The nanobody covers a patch of a Pediococcus monooxygenase where a strand runs into a phenylalanine-bearing loop, alongside a helix and the loop that follows it. Nothing here is measured: every structure and every effect on binding comes from computational prediction.

The target sequence is MTRNLISSFGSKSILESIKKKNSDRKMIILSNTSENDSFQLVDFSDRENIFQSPNRYQVLFESGFSITGNLFRFDFFELSDDSLKAFDQKIQNWANSNADSYDLQNSFLLNPLDGKPSNRALLTIWNQESNRSTFEVRDLQNIIAPYTNQNYFRTIYQVVN

The nanobody starts as EVQLVESGGGLVQPGRSLTLSCAASGFTVSTATMGWYRQAPGKQRELVAAIIRRKTYYADSVKGRFTISRDNAKNSIYLQMNSLRPEDTALYYCAARLLRLYSRDYWGQGTQVTVSS

The two are predicted to dock like this:
Amino acid sequence: MTRNLISSFGSKSILESIKKKNSDRKMIILSNTSENDSFQLVDFSDRENIFQSPNRYQVLFESGFSITGNLFRFDFFELSDDSLKAFDQKIQNWANSNADSYDLQNSFLLNPLDGKPSNRALLTIWNQESNRSTFEVRDLQNIIAPYTNQNYFRTIYQVVN
Amino acid sequence: EVQLVESGGGLVQPGRSLTLSCAASGFTVSTATMGWYRQAPGKQRELVAAIIRRKTYYADSVKGRFTISRDNAKNSIYLQMNSLRPEDTALYYCAARLLRLYSRDYWGQGTQVTVSS
């Protein structure tokens, strides 16, 4: 069985209600750092979907065990079929080389299921104690730069308590 | 084939110590993310401690009392549990994530730790 990650956008109050009703699930509410009143609830339980309008992801790779970091960065890529294998390997190599970073707590290479099989998302989870513009580790920007020339999108979230 | 074999569990009085061991085969522990989980009766399985390379993680409930370590020569990980409390009573599992594309997690059978007067 493949591992799944599922999320949903919504208002803060609605997402808090869903999380409360599903307290047996590993769920994190995130607030978009660049856009007021933009929230996402992410379910890391690897269980069945409970959302009305889910964002579904297949987990292709995960580098760590913990999701307790304070900043969550999503990078979305539209890739050609020819570049998929090389991209996936580069991300895996980068994540493995950075697995003991003090800033990077976890990373997920994801296939968004609501698009082309060649689409990718990269979710990285960071410890906010190093709240610098350089919370990129070991040249992440350089690694992904060849793949950011078309329909690339990045969003940074902060955990809501 | 990947195998994880835990040992070292038992019955112990509060305030005492135990060391759990996990021997791995079929992969090299230094190239994986290794962890200890526990499950108490009627509770969800929870991550207790993890190690990858030199980085460690501990759950808040065990910080300062438990220490995870790795012995690459023996291809094993350990959990040193000091100042044990009744709430540490659980089935303890060794887990491995091999850091490969499409990899699943691997689990041992578990070793019981019971902290009781």

At the outset, binder Thr33, Tyr37, Leu47 and Ala50 gather around target Phe65. CDR2 meets the target loop around Asp100, while CDR3 reaches from the strand at Leu60 to the helix carrying Asp88, Gln92 and Asn96. This design is the current lead until a mutant betters it.

The CDR3 mutant Arg100Gly/Arg104Glu is predicted to impair binding. Binder Arg100 only grazes target Leu60, Phe61 and Gln92, and Arg104 has no consistent partner, yet the mutant cannot be placed reliably. Glycine may loosen the loop, but the contacts offer no explanation and the two edits cannot be separated.

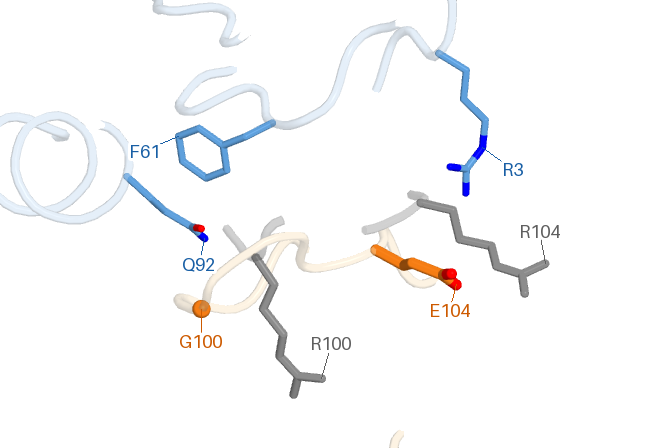
Arg100Gly/Arg104Glu near target Arg3, Phe61 and Gln92, with old side chains gray, new ones orange and target residues blue. Each close-up shows one of several predicted models, with close polar atoms joined by dashes; the discussion ignores those that don't recur across predictions.

Arg100Glu improves predicted binding and becomes the current lead. The glutamate itself only brushes target Phe61 and Gln92, but its neighbors shift. The backbone hydrogen bond to target Gln92 passes from binder Leu101 to Leu99, Leu101 settles against that glutamine, and binder Tyr102 gains a hydrogen bond to target Asp88. The benefit is probably indirect, through the way CDR3 sits.

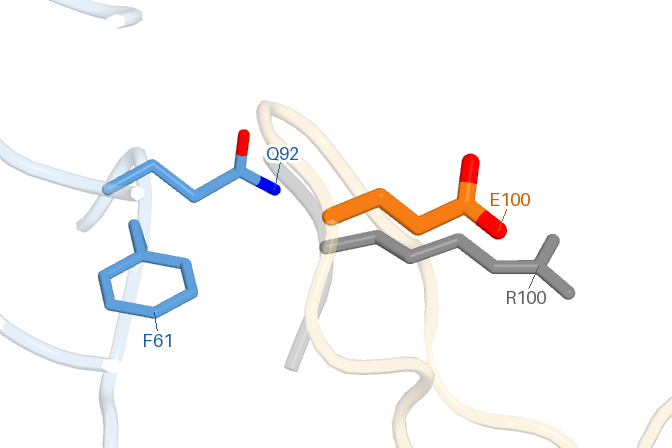
Arg100Glu beside target Phe61 and Gln92.

With Tyr102Trp/Ser103His, binding is predicted to be severely impaired. In the current lead, Tyr102 pairs backbone to backbone with target Leu60, rests against it and hydrogen-bonds to Asp88, whereas binder Ser103 hardly reaches Leu60. The mutant has no dependable binding mode. A bulkier indole may fit poorly between strand and helix, though the histidine could also contribute.

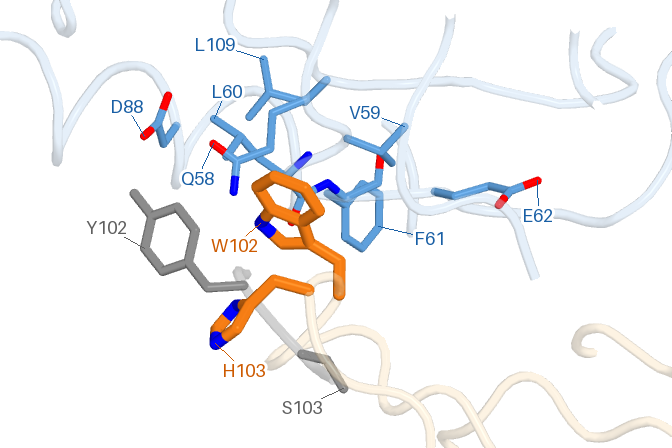
Tyr102Trp/Ser103His laid onto the earlier pose, near target Leu60, Phe61, Asp88 and Leu109.

Leu98Phe leaves predicted binding essentially unchanged and is not kept. Neither side chain at this CDR3 position engages the target steadily. Nearby contacts reshuffle, with the backbone bond to target Gln92 returning to binder Leu101, to no net effect.

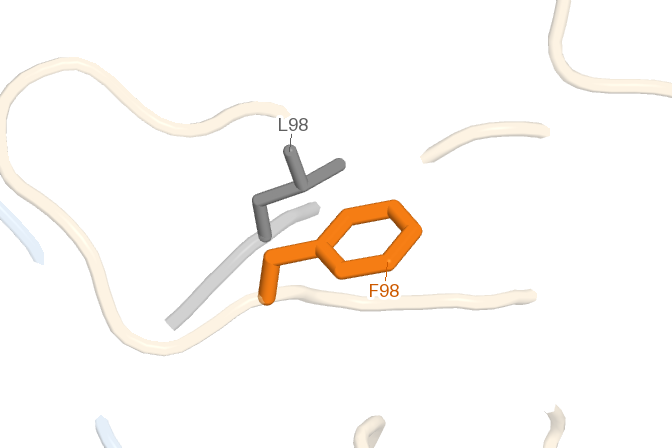
Leu98Phe, with no target residue close enough to draw.

Arg53Trp/Ala96Tyr is predicted to impair binding greatly. Arg53, in CDR2, hydrogen-bonds to the backbone of target Asn96 and lies against Ala99 and Asp100, while binder Ala96, at the base of CDR3, makes no lasting contact. The mutant's placement is uncertain. Either large ring could be responsible, the tryptophan by crowding the interface or the tyrosine by disturbing the nanobody's own packing.

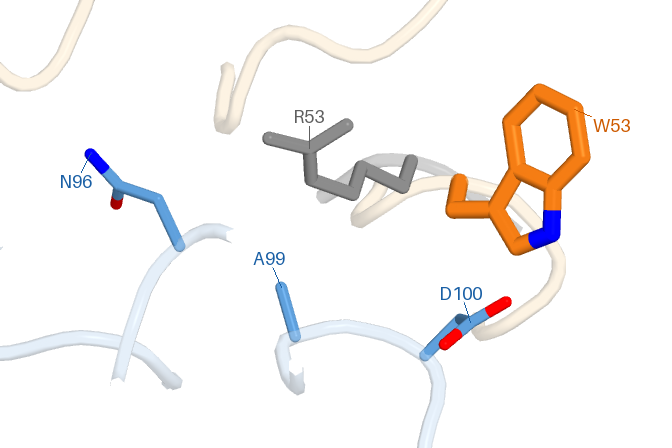
Arg53Trp near target Asn96, Ala99 and Asp100.

For Arg97Tyr, the prediction is a large impairment of binding. This CDR3 arginine forms a salt bridge with target Glu62 and leans on Met1, and no convincing complex emerges once it is replaced. A neutral, rigid ring cannot supply that charge pairing, which is the likely cost.

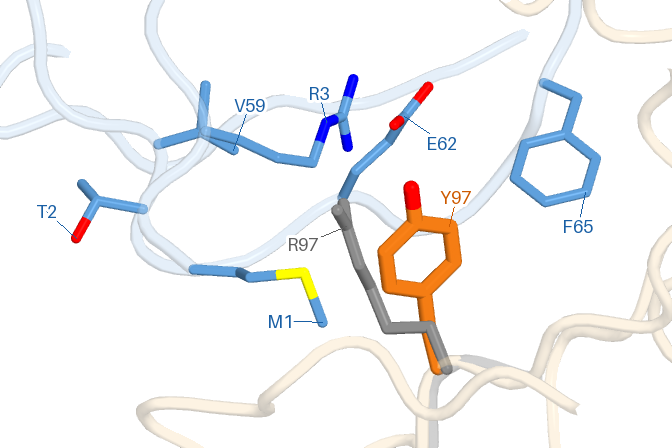
Arg97Tyr with target Met1, Arg3, Glu62 and Phe65.

The charge reversal Arg53Glu is expected to impair binding. Glutamate cannot donate arginine's hydrogen bond to the backbone of target Asn96, and it would put a negative charge beside target Asp100. Repulsion is plausible, although the mutant's position is too uncertain to show it.

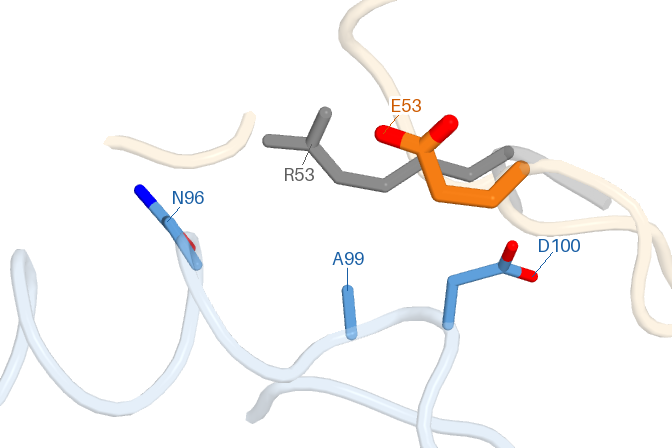
Arg53Glu facing target Asn96, Ala99 and Asp100.

Asp105Gly sharply impairs modelled binding. The aspartate, late in CDR3, touches only target Met1, which seems too little to explain why the mutant finds no well-defined fit. It may help hold the loop in shape, something a flexible glycine would do poorly.

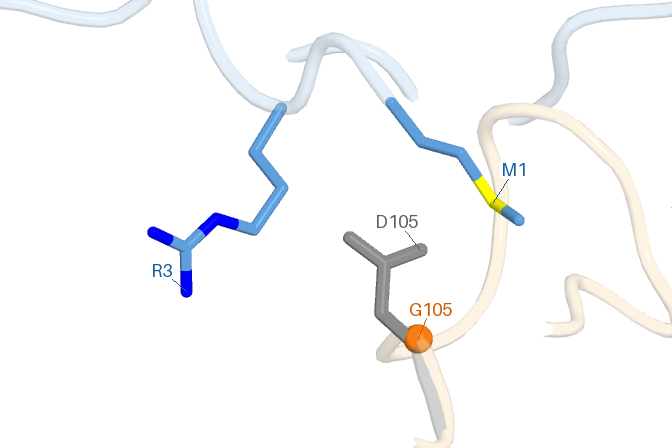
Asp105Gly superimposed on the earlier pose, with target Met1 and Arg3.

Predicted binding holds about level with Leu99Thr, so the current lead stands. The smaller CDR3 residue gives up packing against target Phe61 and a backbone bond to Asn96, but still touches Asn96 and bonds to Gln92. Elsewhere, binder Glu100 gains a backbone bond to target Gln92, while Tyr102 loses its backbone pairing with target Leu60. Gains and losses appear to cancel.

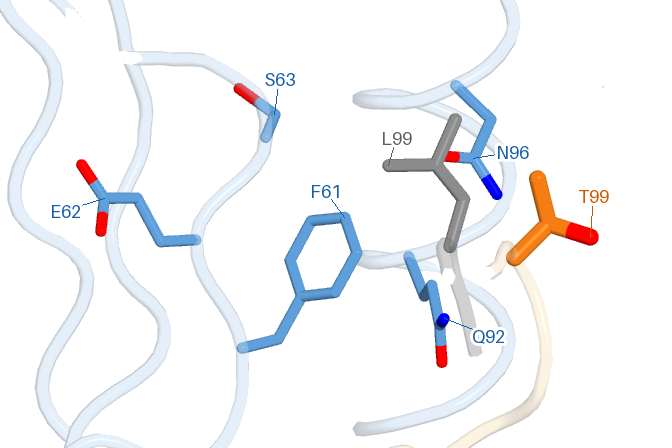
Leu99Thr among target Phe61, Ser63, Gln92 and Asn96.

In CDR1, Thr33Val is predicted to improve binding, and it joins Arg100Glu in the current lead. Valine has nearly the shape of threonine, with a methyl in place of the hydroxyl. It keeps the contact with target Phe65 and adds one with Gly64. A fully nonpolar side chain probably suits this aromatic neighborhood better, and the gain comes even though binder Tyr102 loses its bond to target Asp88.

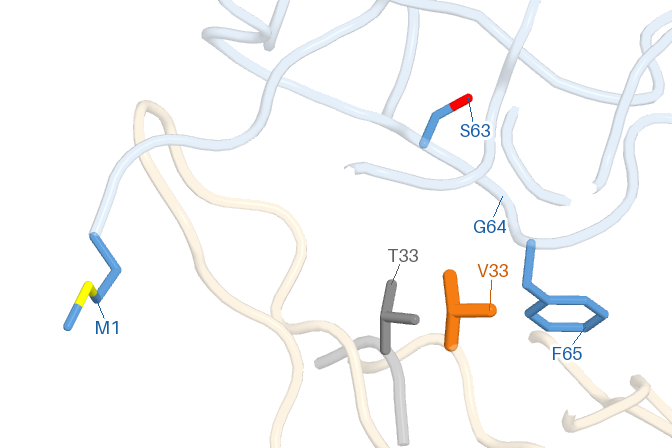
Thr33Val next to target Ser63, Gly64 and Phe65.

The CDR2 pair Ile52Leu/Arg53Tyr improves computed binding, and both edits are carried forward. Where Ile52 touched target Ala99, Leu52 meets Phe65. Tyr53 gives up the arginine's bond to the backbone of target Asn96 and lies against Ala99 and Asp100. Binder Arg54 adds a backbone hydrogen bond to target Asp100, and Lys55 now reaches target Phe65 and the Ala99 backbone, though a few contacts go, including that of binder Leu47 with Phe65. CDR2 seems to seat more snugly, but neither edit can be credited alone.

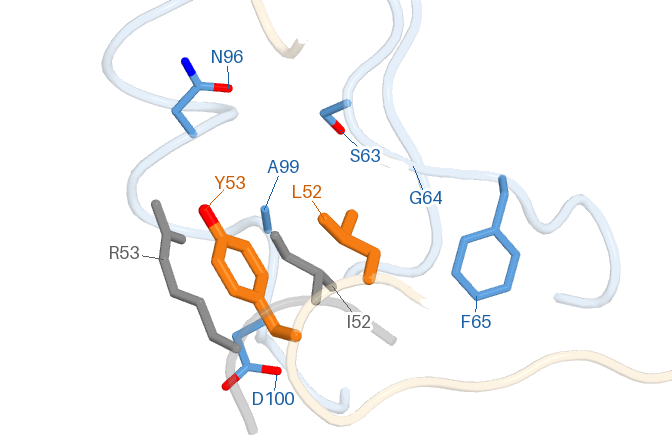
Ile52Leu/Arg53Tyr with target Phe65, Asn96, Ala99 and Asp100.

Tyr57Phe makes no appreciable difference to predicted binding and is set aside. Either ring at this CDR2 position rests against target Phe65, so the hydroxyl appears dispensable.

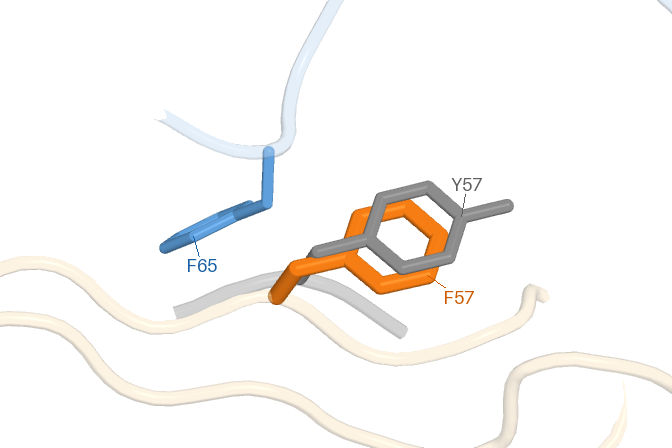
Tyr57Phe beside target Phe65.

Binding is predicted to be impaired by Tyr102Lys. In the current lead the tyrosine lies against target Leu60 and once more hydrogen-bonds to Asp88. Lysine keeps only the backbone pairing with Leu60 and forms no salt bridge with Asp88, despite its charge. The tyrosine side chain therefore seems to contribute beyond what the main chain provides.

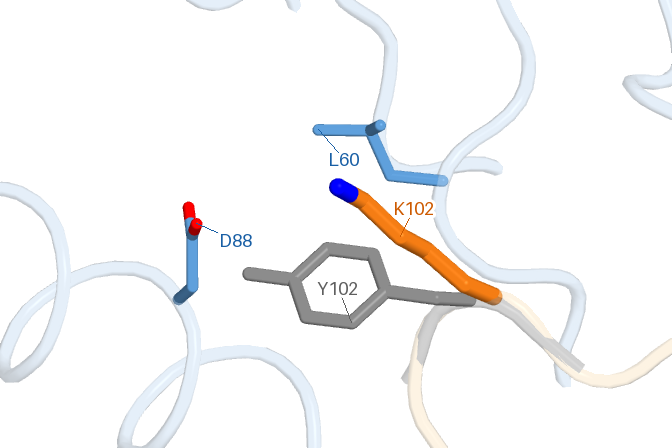
Tyr102Lys near target Leu60 and Asp88.

Leu99Asp/Tyr102Met is predicted to impair binding heavily. Binder Leu99 sits against target Ser63 and bonds through its backbone to Asn96, Tyr102 links target Leu60 and Asp88, and the mutant yields no trustworthy arrangement. Partly burying a carboxylate could be costly, and methionine has neither ring nor hydroxyl, but the share of each edit is unknown.

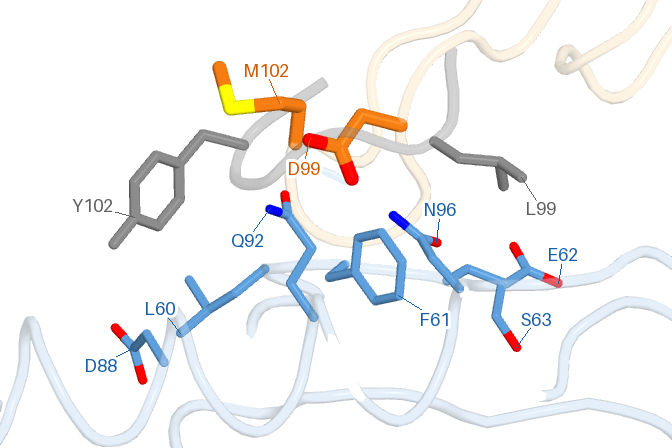
Leu99Asp/Tyr102Met overlaid on the earlier pose, with target Leu60, Ser63, Asp88 and Asn96.

Leu101Ser strongly impairs predicted binding. This CDR3 leucine lies along the target helix, against Asp88 and Gln92. Serine retains the backbone bond to Gln92 and even adds another hydrogen bond to it, but loses the packing. A small polar group apparently cannot replace nonpolar bulk here, even against polar residues.

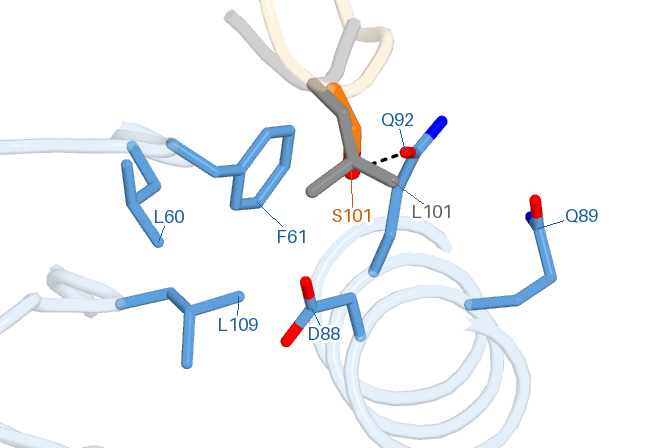
Leu101Ser among target Leu60, Phe61, Asp88, Gln89 and Gln92.

The best design overall is Thr33Val/Ile52Leu/Arg53Tyr/Arg100Glu, which is predicted to bind far better than the start and has a confidently modelled interface.

Its sequence is EVQLVESGGGLVQPGRSLTLSCAASGFTVSTAVMGWYRQAPGKQRELVAAILYRKTYYADSVKGRFTISRDNAKNSIYLQMNSLRPEDTALYYCAARLLELYSRDYWGQGTQVTVSS

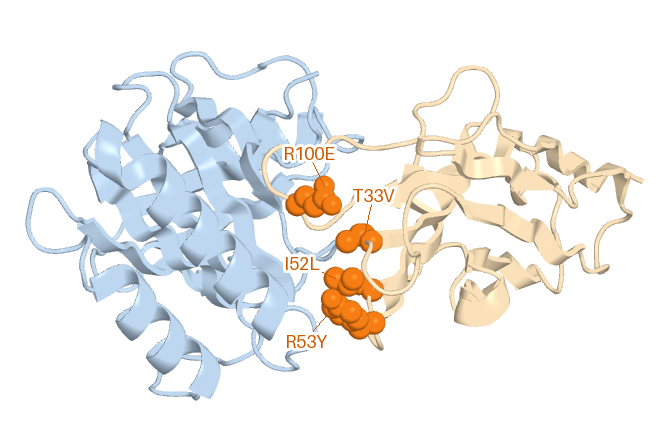
The final complex, with the target pale blue, the binder pale orange and side chains that differ from the start as orange spheres.

The predictions favor a binder that surrounds target Phe65 with nonpolar surface: valine at 33, alanine at 50, leucine at 52 and an aromatic ring at 57, with or without a hydroxyl. At the target's Asp100 loop, they favor Tyr53, tested only together with Leu52, alongside the salt bridge from binder Arg54 and the bonds from Lys55 to the target backbone, though those two residues were never varied. In CDR3 they favor arginine at 97 to pair with target Glu62, leucine at 101 to cover the helix, and tyrosine at 102 to span target Leu60 and Asp88. Glutamate is preferred to arginine at the peripheral position 100, while 98 tolerates phenylalanine and 99 threonine.

The same predictions argue against an acid at binder position 53, glycine at 105, and the replacements tried at 97, 101 and 102. They also suggest caution with CDR3 residues that scarcely touch the target, since edits there can move predicted binding in either direction.